Student: The target is a DUF6445 family protein from Xanthomonadaceae: MQPLQSHGKFRLTLANDVGRARVHTDHSHWSGILYLSAPEHCQGGTEFFRHRRTNTDRLALNPAELAALGYADGAAMHRDIIERDSNDESAWEPTMTIPMRFNRLVLLRPWFWHTAGPAFGDCAENGRLVYLMFFEQAG

The starting nanobody, numbered sequentially along its chain, is: EVKLVESGGGLVQPGGSLRLSCAASGSVALLLAIGWYRQTPGKQRDLVADILYDGTLRYGDSVKGRFTISRDNTKNTVYLQMNSLKPEDTAVYYCYGKNVRGTDYWGQGTQVTVSS

Computed backbone of the complex, before any changes:
């Protein structure tokens, strides 16, 4: 069985593309982002955050962490943090940014609160171009 | 660990209906997705339907409008209601779960056969 996330695909996003919720997690074991925009157009990067209200930097990864935070399950935690606050800039304290650079590969643990950088440009030559990879673990 | 147990498969005539159930047990609090895939011999498993942690429902293109996924959180059970069944729906249906660490869990599978 294959997971339903991307197994290596190019993503082009442009300044005019409509954005959605910003801070998120992914469903993978590892997420990879290969930056492919031309060097002169690279801007932004992958940003990581602390959630101010709960003082967390990631999803809970075991029942003890869920219990310590007062959540019955991961869905409850996701609703209370991501669904409520993902678009509220004041809810998040930036902790690290990995700047976009041509041919840089970012490998991250997807359970940390993070964002993709801003979209830019108006065509393939000057837009935000990445190659996304998602790696799964068998249970 | 997560254990997934399917039930409800069987033989049904075209146009008929079946309801599959998947009982989840173990470390279910950490599941971020639960649902159904199906597989015919010699092919990859394809998404039928799943429920994501934010409540989002996803359906495979070939089953949209005919199949409905639902869950009963009090019983840790997810259901797949299959209506207007066609011979091409014949497959082994697997319950599937993914936890917060990106670990995939699979049930044993249940056979659904649509034949006149």
């Amino acid at each position: 069985m294959q997971p339903l996330q991307s197994h290596g695909k190019f993503r082009l996003t442009l300044a005019n593309d409509v954005g959605r919720a910003r801070v998120h997690t992914d469903h993978s074991h590892w997420s990879g982002i290969l930056y492919l925009s031309a060097p002169e157009h690279c801007q932004g990067g992958t940003e990581f955050f602390r959630h101010r209200r709960t003082n967390t930097d990631r999803l809970a990864l075991n029942p003890a962490e869920l219990a310590a935070l007062g959540y019955a399950d991961g869905a409850a935690m996701h609703r209370d943090i991501i669904e409520r606050d993902s678009n509220d800039e004041s809810a998040w304290e930036p902790t690290m940014t990995i700047p976009m650079r041509f041919n840089r590969l970012v490998l991250l643990r997807p359970w940390f609160w993070h964002t993709a950088g801003p979209a830019f440009g108006d065509c393939a030559e000057n837009g935000r171009l990445v190659y996304l990879m998602f790696f799964e673990q068998a249970g | 660990e997560v254990k997934l147990v399917e039930s409800g498969g069987g033989l049904v005539q075209p146009g008929g209906s079946l309801r599959l159930s998947c009982a989840a047990s173990g470390s279910v609090a950490l599941l971020l997705a639960i649902g159904w895939y199906r597989q015919t011999p010699g092919k990859q498993r394809d998404l039928v339907a799943d429920i994501l942690y934010d409540g989002t429902l996803r359906y495979g293109d070939s089953v949209k409008g005919r199949f409905t996924i639902s869950r009963d959180n009090t019983k840790n059970t997810v259901y797949l209601q299959m209506n207007s069944l066609k011979p091409e729906d014949t497959a082994v249906y697997y319950c599937y779960g993914k936890n917060v660490r990106g670990t995939d869990y699979w049930g044993q599978g249940t056979q659904v056969t649509v034949s006149s």

Tutor: All structures and binding outcomes here are computed predictions, not measurements.

Student: Does the binder edit Tyr53→His/Arg101→Trp strengthen its predicted hold on the target?

Tutor: No, predicted binding gets far weaker. In the starting binder, Tyr53 in CDR2 rests against target His27, Ala75 and His78. Arg101 in CDR3 lies against target Leu61 and Trp111, hydrogen-bonding to Leu61's backbone and, through its own backbone, to target His29. The candidate has no reliable pose. Tryptophan may fit poorly where slender arginine reaches, but either edit could be responsible.

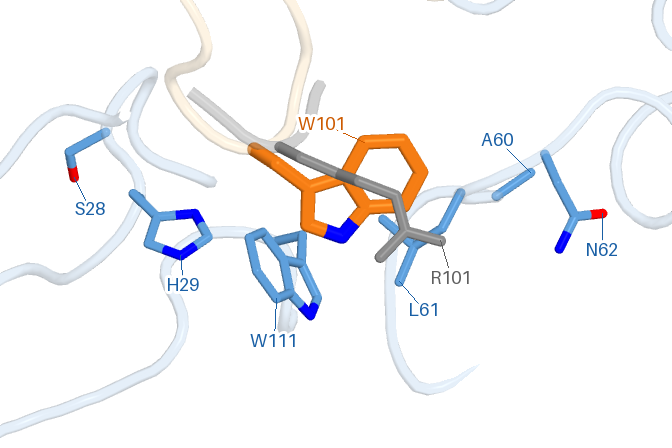
Arg101→Trp overlaid on the earlier pose near target His29, Leu61 and Trp111, with the old side chain gray, the new one orange and target residues blue. Throughout, dashed lines are the polar contacts of just the one model drawn; the description keeps to bonds found in a majority of the models.

Student: How does Asn99→Asp/Asp104→Glu bind compared with the running best, still the starting design?

Tutor: It is predicted to bind more tightly, and both CDR3 edits carry forward. Binder position 99 makes no lasting contact either way. Glu104 keeps the backbone hydrogen bonds to target Gln137 and Gly139 and now leans on target Glu136, despite their like charges. Binder Lys98 also gains a hydrogen bond to target His27's backbone. The longer glutamate may fit better, though neither edit is tested alone.

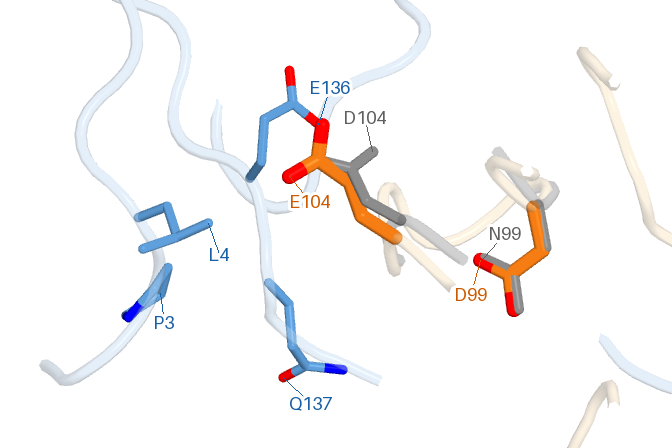
Asn99→Asp/Asp104→Glu, with target Leu4, Glu136 and Gln137.

Student: Does Val28→Thr reduce the binder's predicted affinity?

Tutor: No, computed affinity seems steady. Neither residue at this CDR1 position consistently touches the target, so the new hydroxyl presumably has little to act on. The edit is left out.

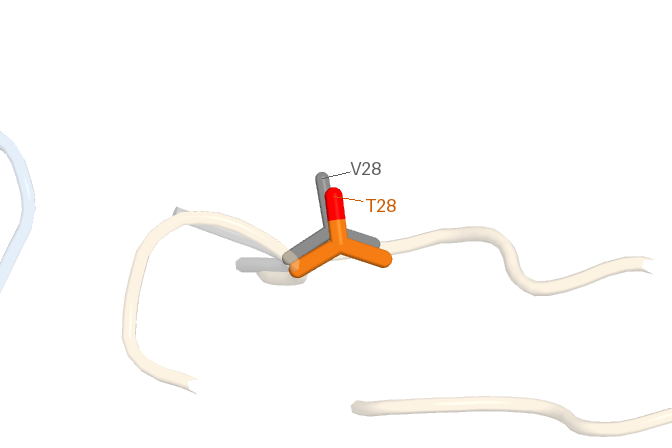
Val28→Thr, with no target residue close enough to draw.

Student: Any binding benefit from Leu32→Gln?

Tutor: Yes, a predicted benefit. Leu32 in the binder's CDR1 simply sits against target His27, whereas glutamine hydrogen-bonds to it. An amide probably suits histidine's ring nitrogens better than a hydrocarbon does. Gln32 joins the running best.

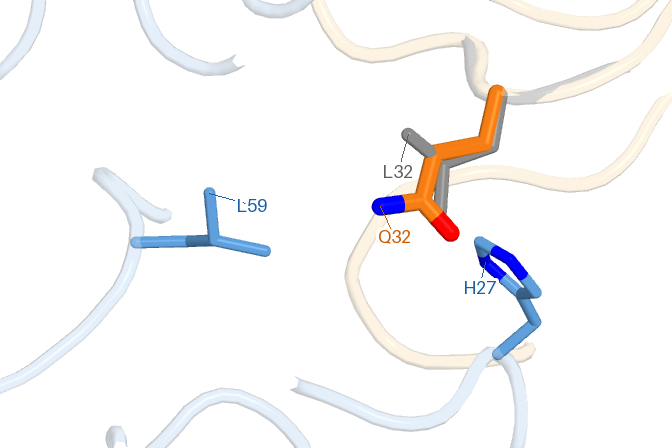
Leu32→Gln, with target His27 and Leu59.

Student: Does Gln32→Leu/Arg101→Met strengthen the modelled hold?

Tutor: No, modelled binding gets weaker, so neither edit stays. Leucine gives up the hydrogen bond to target His27. Methionine retains the packing on target Leu61 and Trp111 and the backbone bond to His29, but loses arginine's bond to Leu61's backbone. Undoing the previous gain could itself explain the decline, so methionine's share is unclear.

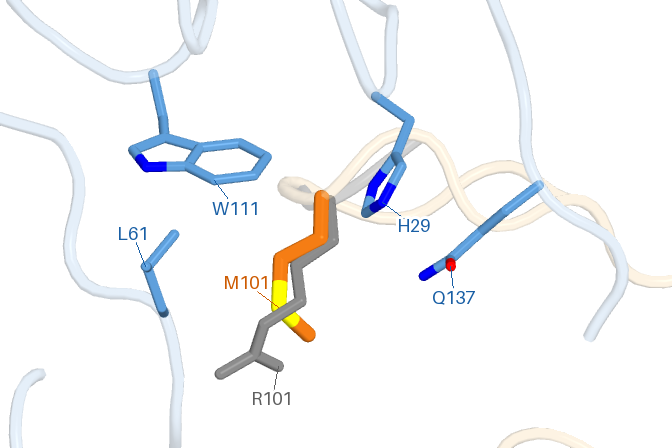
Arg101→Met, with target His29, Leu61 and Trp111.

Student: How does Val28→Thr/Tyr53→His compare with the running best?

Tutor: It is expected to bind about equally well. Binder Tyr53 by now packs against and hydrogen-bonds to target His27 and His78. Histidine keeps only the packing on His78, while binder Thr28 finds no regular partner. Neither edit is kept, but this tolerance points toward Arg101→Trp as the first candidate's problem.

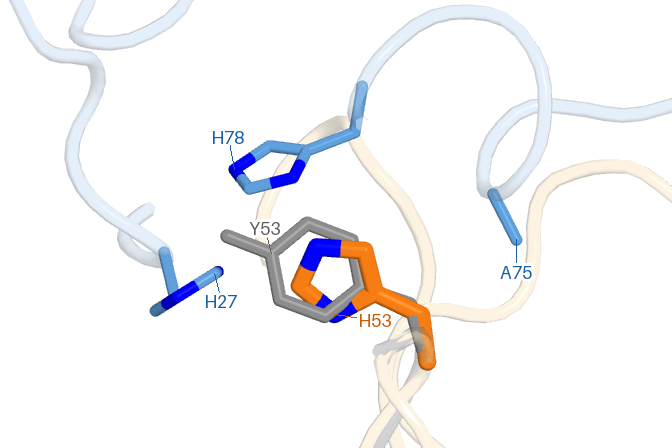
Tyr53→His, with target His27, Ala75 and His78.

Student: Does Thr56→Arg lower the expected affinity?

Tutor: No, predicted affinity holds about level. Neither side chain at this CDR2 position engages the target steadily, so the added charge apparently goes unused. The binder keeps Thr56.

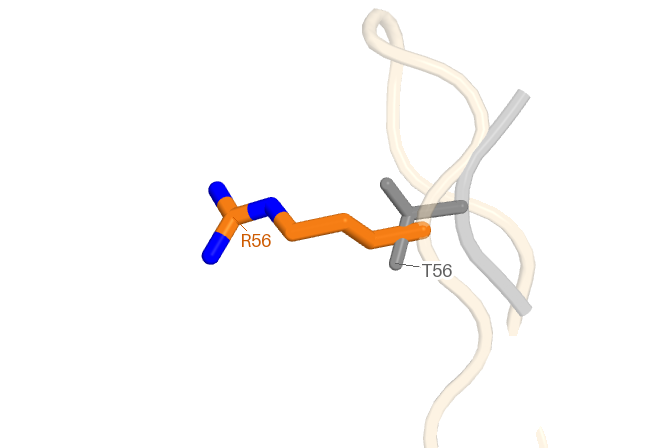
Thr56→Arg, with no target residue near enough to show.

Student: Is there a binding benefit from Arg101→Phe?

Tutor: None. It is a large predicted liability, and Arg101 stays. The candidate cannot be placed confidently on the target. A rigid phenyl ring cannot donate arginine's hydrogen bond to target Leu61, and may also fit badly beside target Trp111.

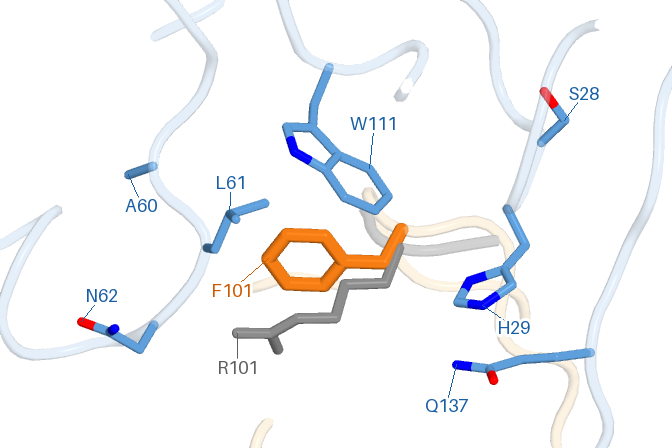
Arg101→Phe overlaid on the earlier pose, with target His29, Leu61 and Trp111.

Student: Does Tyr53→Phe tighten the predicted grip?

Tutor: No, computed binding stays roughly where it was. Removing the hydroxyl removes the hydrogen bonds to target His27 and His78, while the ring rests against both and against target Ala75. Those bonds seem to add little, and the running best stands.

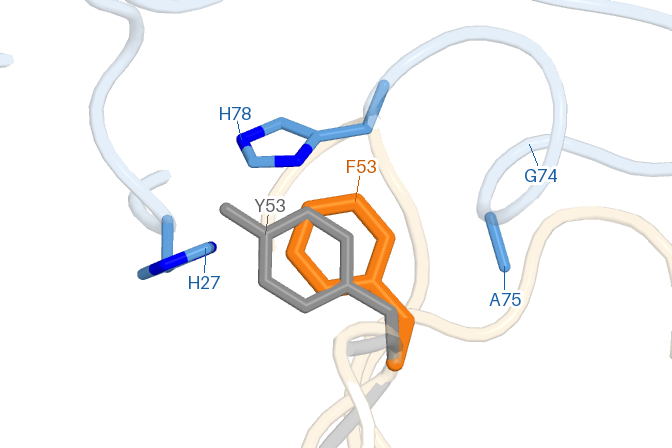
Tyr53→Phe, with target His27, Gly74, Ala75 and His78.

Student: Describe how Tyr53→His/Thr56→Arg binds relative to the running best.

Tutor: Its modelled binding is much the same, and neither edit is adopted. Here binder His53 touches target His27 and His78 and hydrogen-bonds to the latter, covering much of tyrosine's role. Binder Arg56 again has no lasting contact.

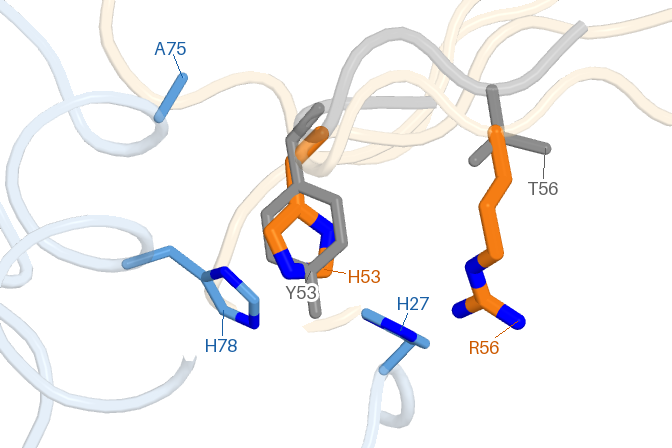
Tyr53→His/Thr56→Arg, with target His27, Ala75 and His78.

Student: Does Ala29→Tyr/Gly102→His reduce computed affinity?

Tutor: Yes, predicted affinity falls sharply, and both edits are dropped. Both original residues meet the target backbone to backbone: Ala29 in CDR1 bonds with target Gly74 while touching Asp73, and Gly102 in CDR3 bonds with target Gln137. Such close approaches may leave no room for rings, but with paired edits and no dependable pose, the cause is uncertain.

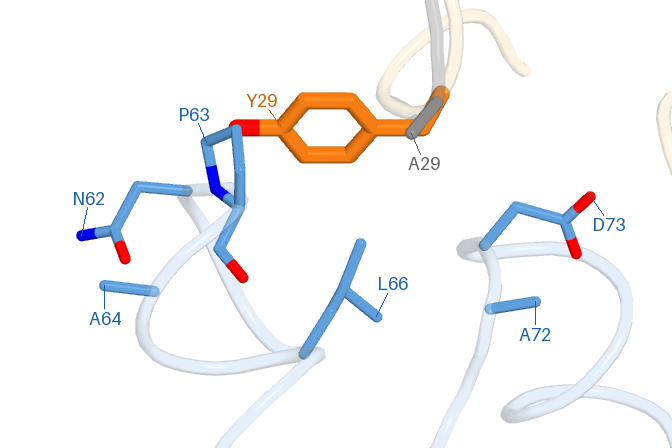
Ala29→Tyr overlaid on the earlier pose, with target Asn62, Leu66 and Asp73.

Student: Any gain in binding from Tyr53→Ala?

Tutor: No predicted benefit, and no real harm. Alanine loses the contacts with target His27 and His78 and only grazes Ala75, while binder Gln32 gains packing against target His27. That may compensate, or the ring may simply contribute little. Tyr53 remains.

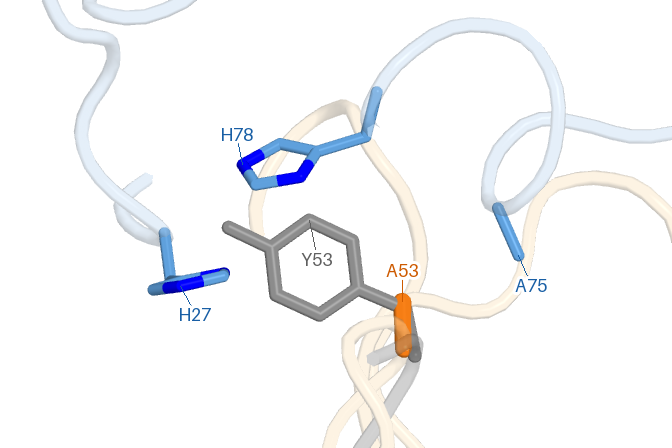
Tyr53→Ala, with target His27, Ala75 and His78.

Student: Does Arg101→Glu strengthen the expected hold?

Tutor: No, predicted binding gets much weaker, so the edit is discarded. No trustworthy pose emerges. Glutamate is shorter, reverses the charge and cannot donate a side-chain hydrogen bond to target Leu61's backbone. Its carboxylate is probably also a poor neighbour for the hydrophobic side chains of target Leu61 and Trp111.

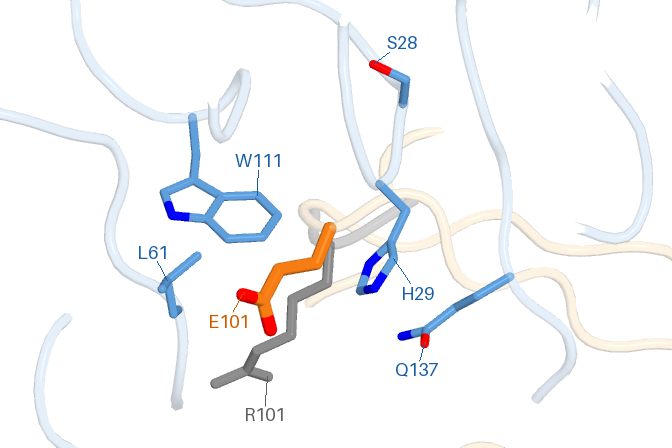
Arg101→Glu overlaid on the earlier pose, with target His29, Leu61 and Trp111.

Student: How does Lys98→Tyr/Gly102→His bind compared with the running best?

Tutor: It is predicted to bind far more weakly and is set aside. Lys98 in the binder's CDR3 forms a salt bridge with target Glu136, and both touches target His27 and bonds to its backbone. Tyrosine cannot supply that charge, and histidine may disturb binder Gly102's pairing with target Gln137. The pose is unresolved, and although both candidates containing Gly102→His fare badly, neither isolates it.

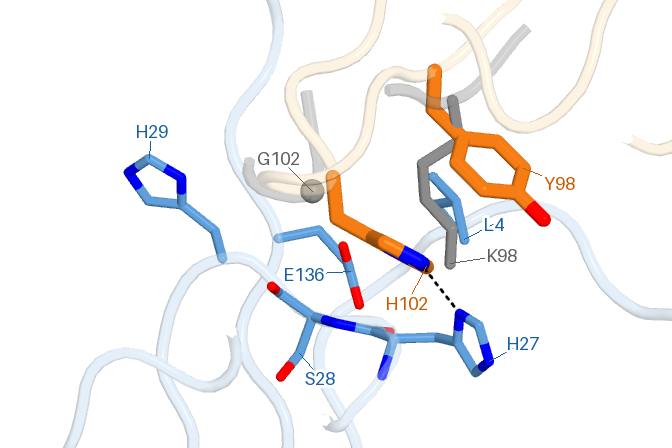
Lys98→Tyr/Gly102→His, with target His27, His29 and Glu136.

Student: Does Val28→Thr/Leu52→Trp reduce the modelled affinity?

Tutor: No, modelled affinity seems to increase, and both edits are kept. Leu52 in the binder's CDR2 has no regular contact, but the larger tryptophan reaches target His27. Neighbouring binder Tyr53 gains packing on target Gly74 and loses its hydrogen bond to His78. Binder Thr28 still lacks a partner and is neutral alone, so tryptophan probably supplies the gain.

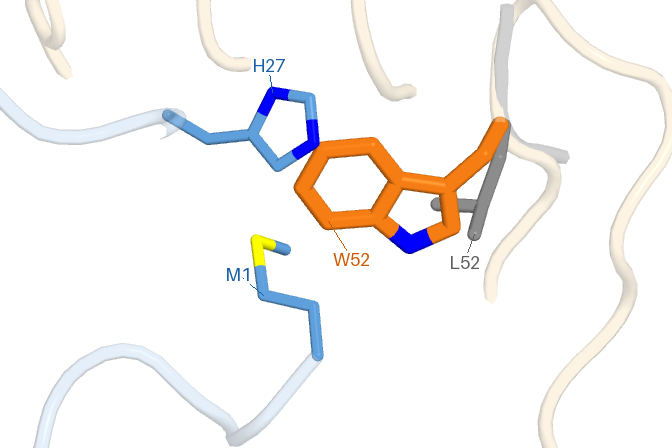
Leu52→Trp, with target Met1 and His27.

Student: Which design is best overall?

Tutor: The one carrying Val28→Thr/Leu32→Gln/Leu52→Trp/Asn99→Asp/Asp104→Glu, which has a confidently modelled interface and is predicted to bind far better than the start: EVKLVESGGGLVQPGGSLRLSCAASGSTALLQAIGWYRQTPGKQRDLVADIWYDGTLRYGDSVKGRFTISRDNTKNTVYLQMNSLKPEDTAVYYCYGKDVRGTEYWGQGTQVTVSS

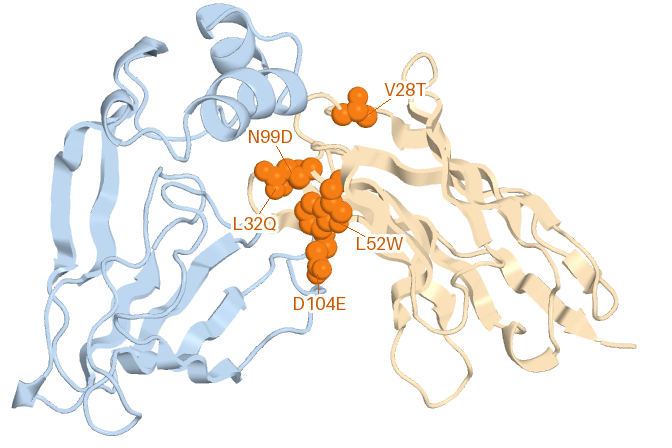
The final complex, with the target pale blue, the binder pale orange and side chains that differ from the start as orange spheres.

Student: What does this target want from a binder?

Tutor: The predictions favor a CDR3 that pairs its backbone with target Gln137 and Gly139 through Gly102 and Glu104, offers positive Lys98 to target Glu136, and extends a long, flexible hydrogen-bond donor, Arg101, toward target Leu61 and Trp111. Around target His27, they favor an amide at binder position 32 and probably a large aromatic at 52. Small Ala29 sits close to the target backbone, while binder Leu30 and Val100 make hydrophobic contacts around target Leu61, though these two are never varied.

Binder positions 28, 53 and 56 tolerate the replacements tried, even though 53 touches the target. The predictions argue against aromatic or acidic residues at 101 and, less certainly because the edits come in pairs, against bulky rings at 29, 98 and 102.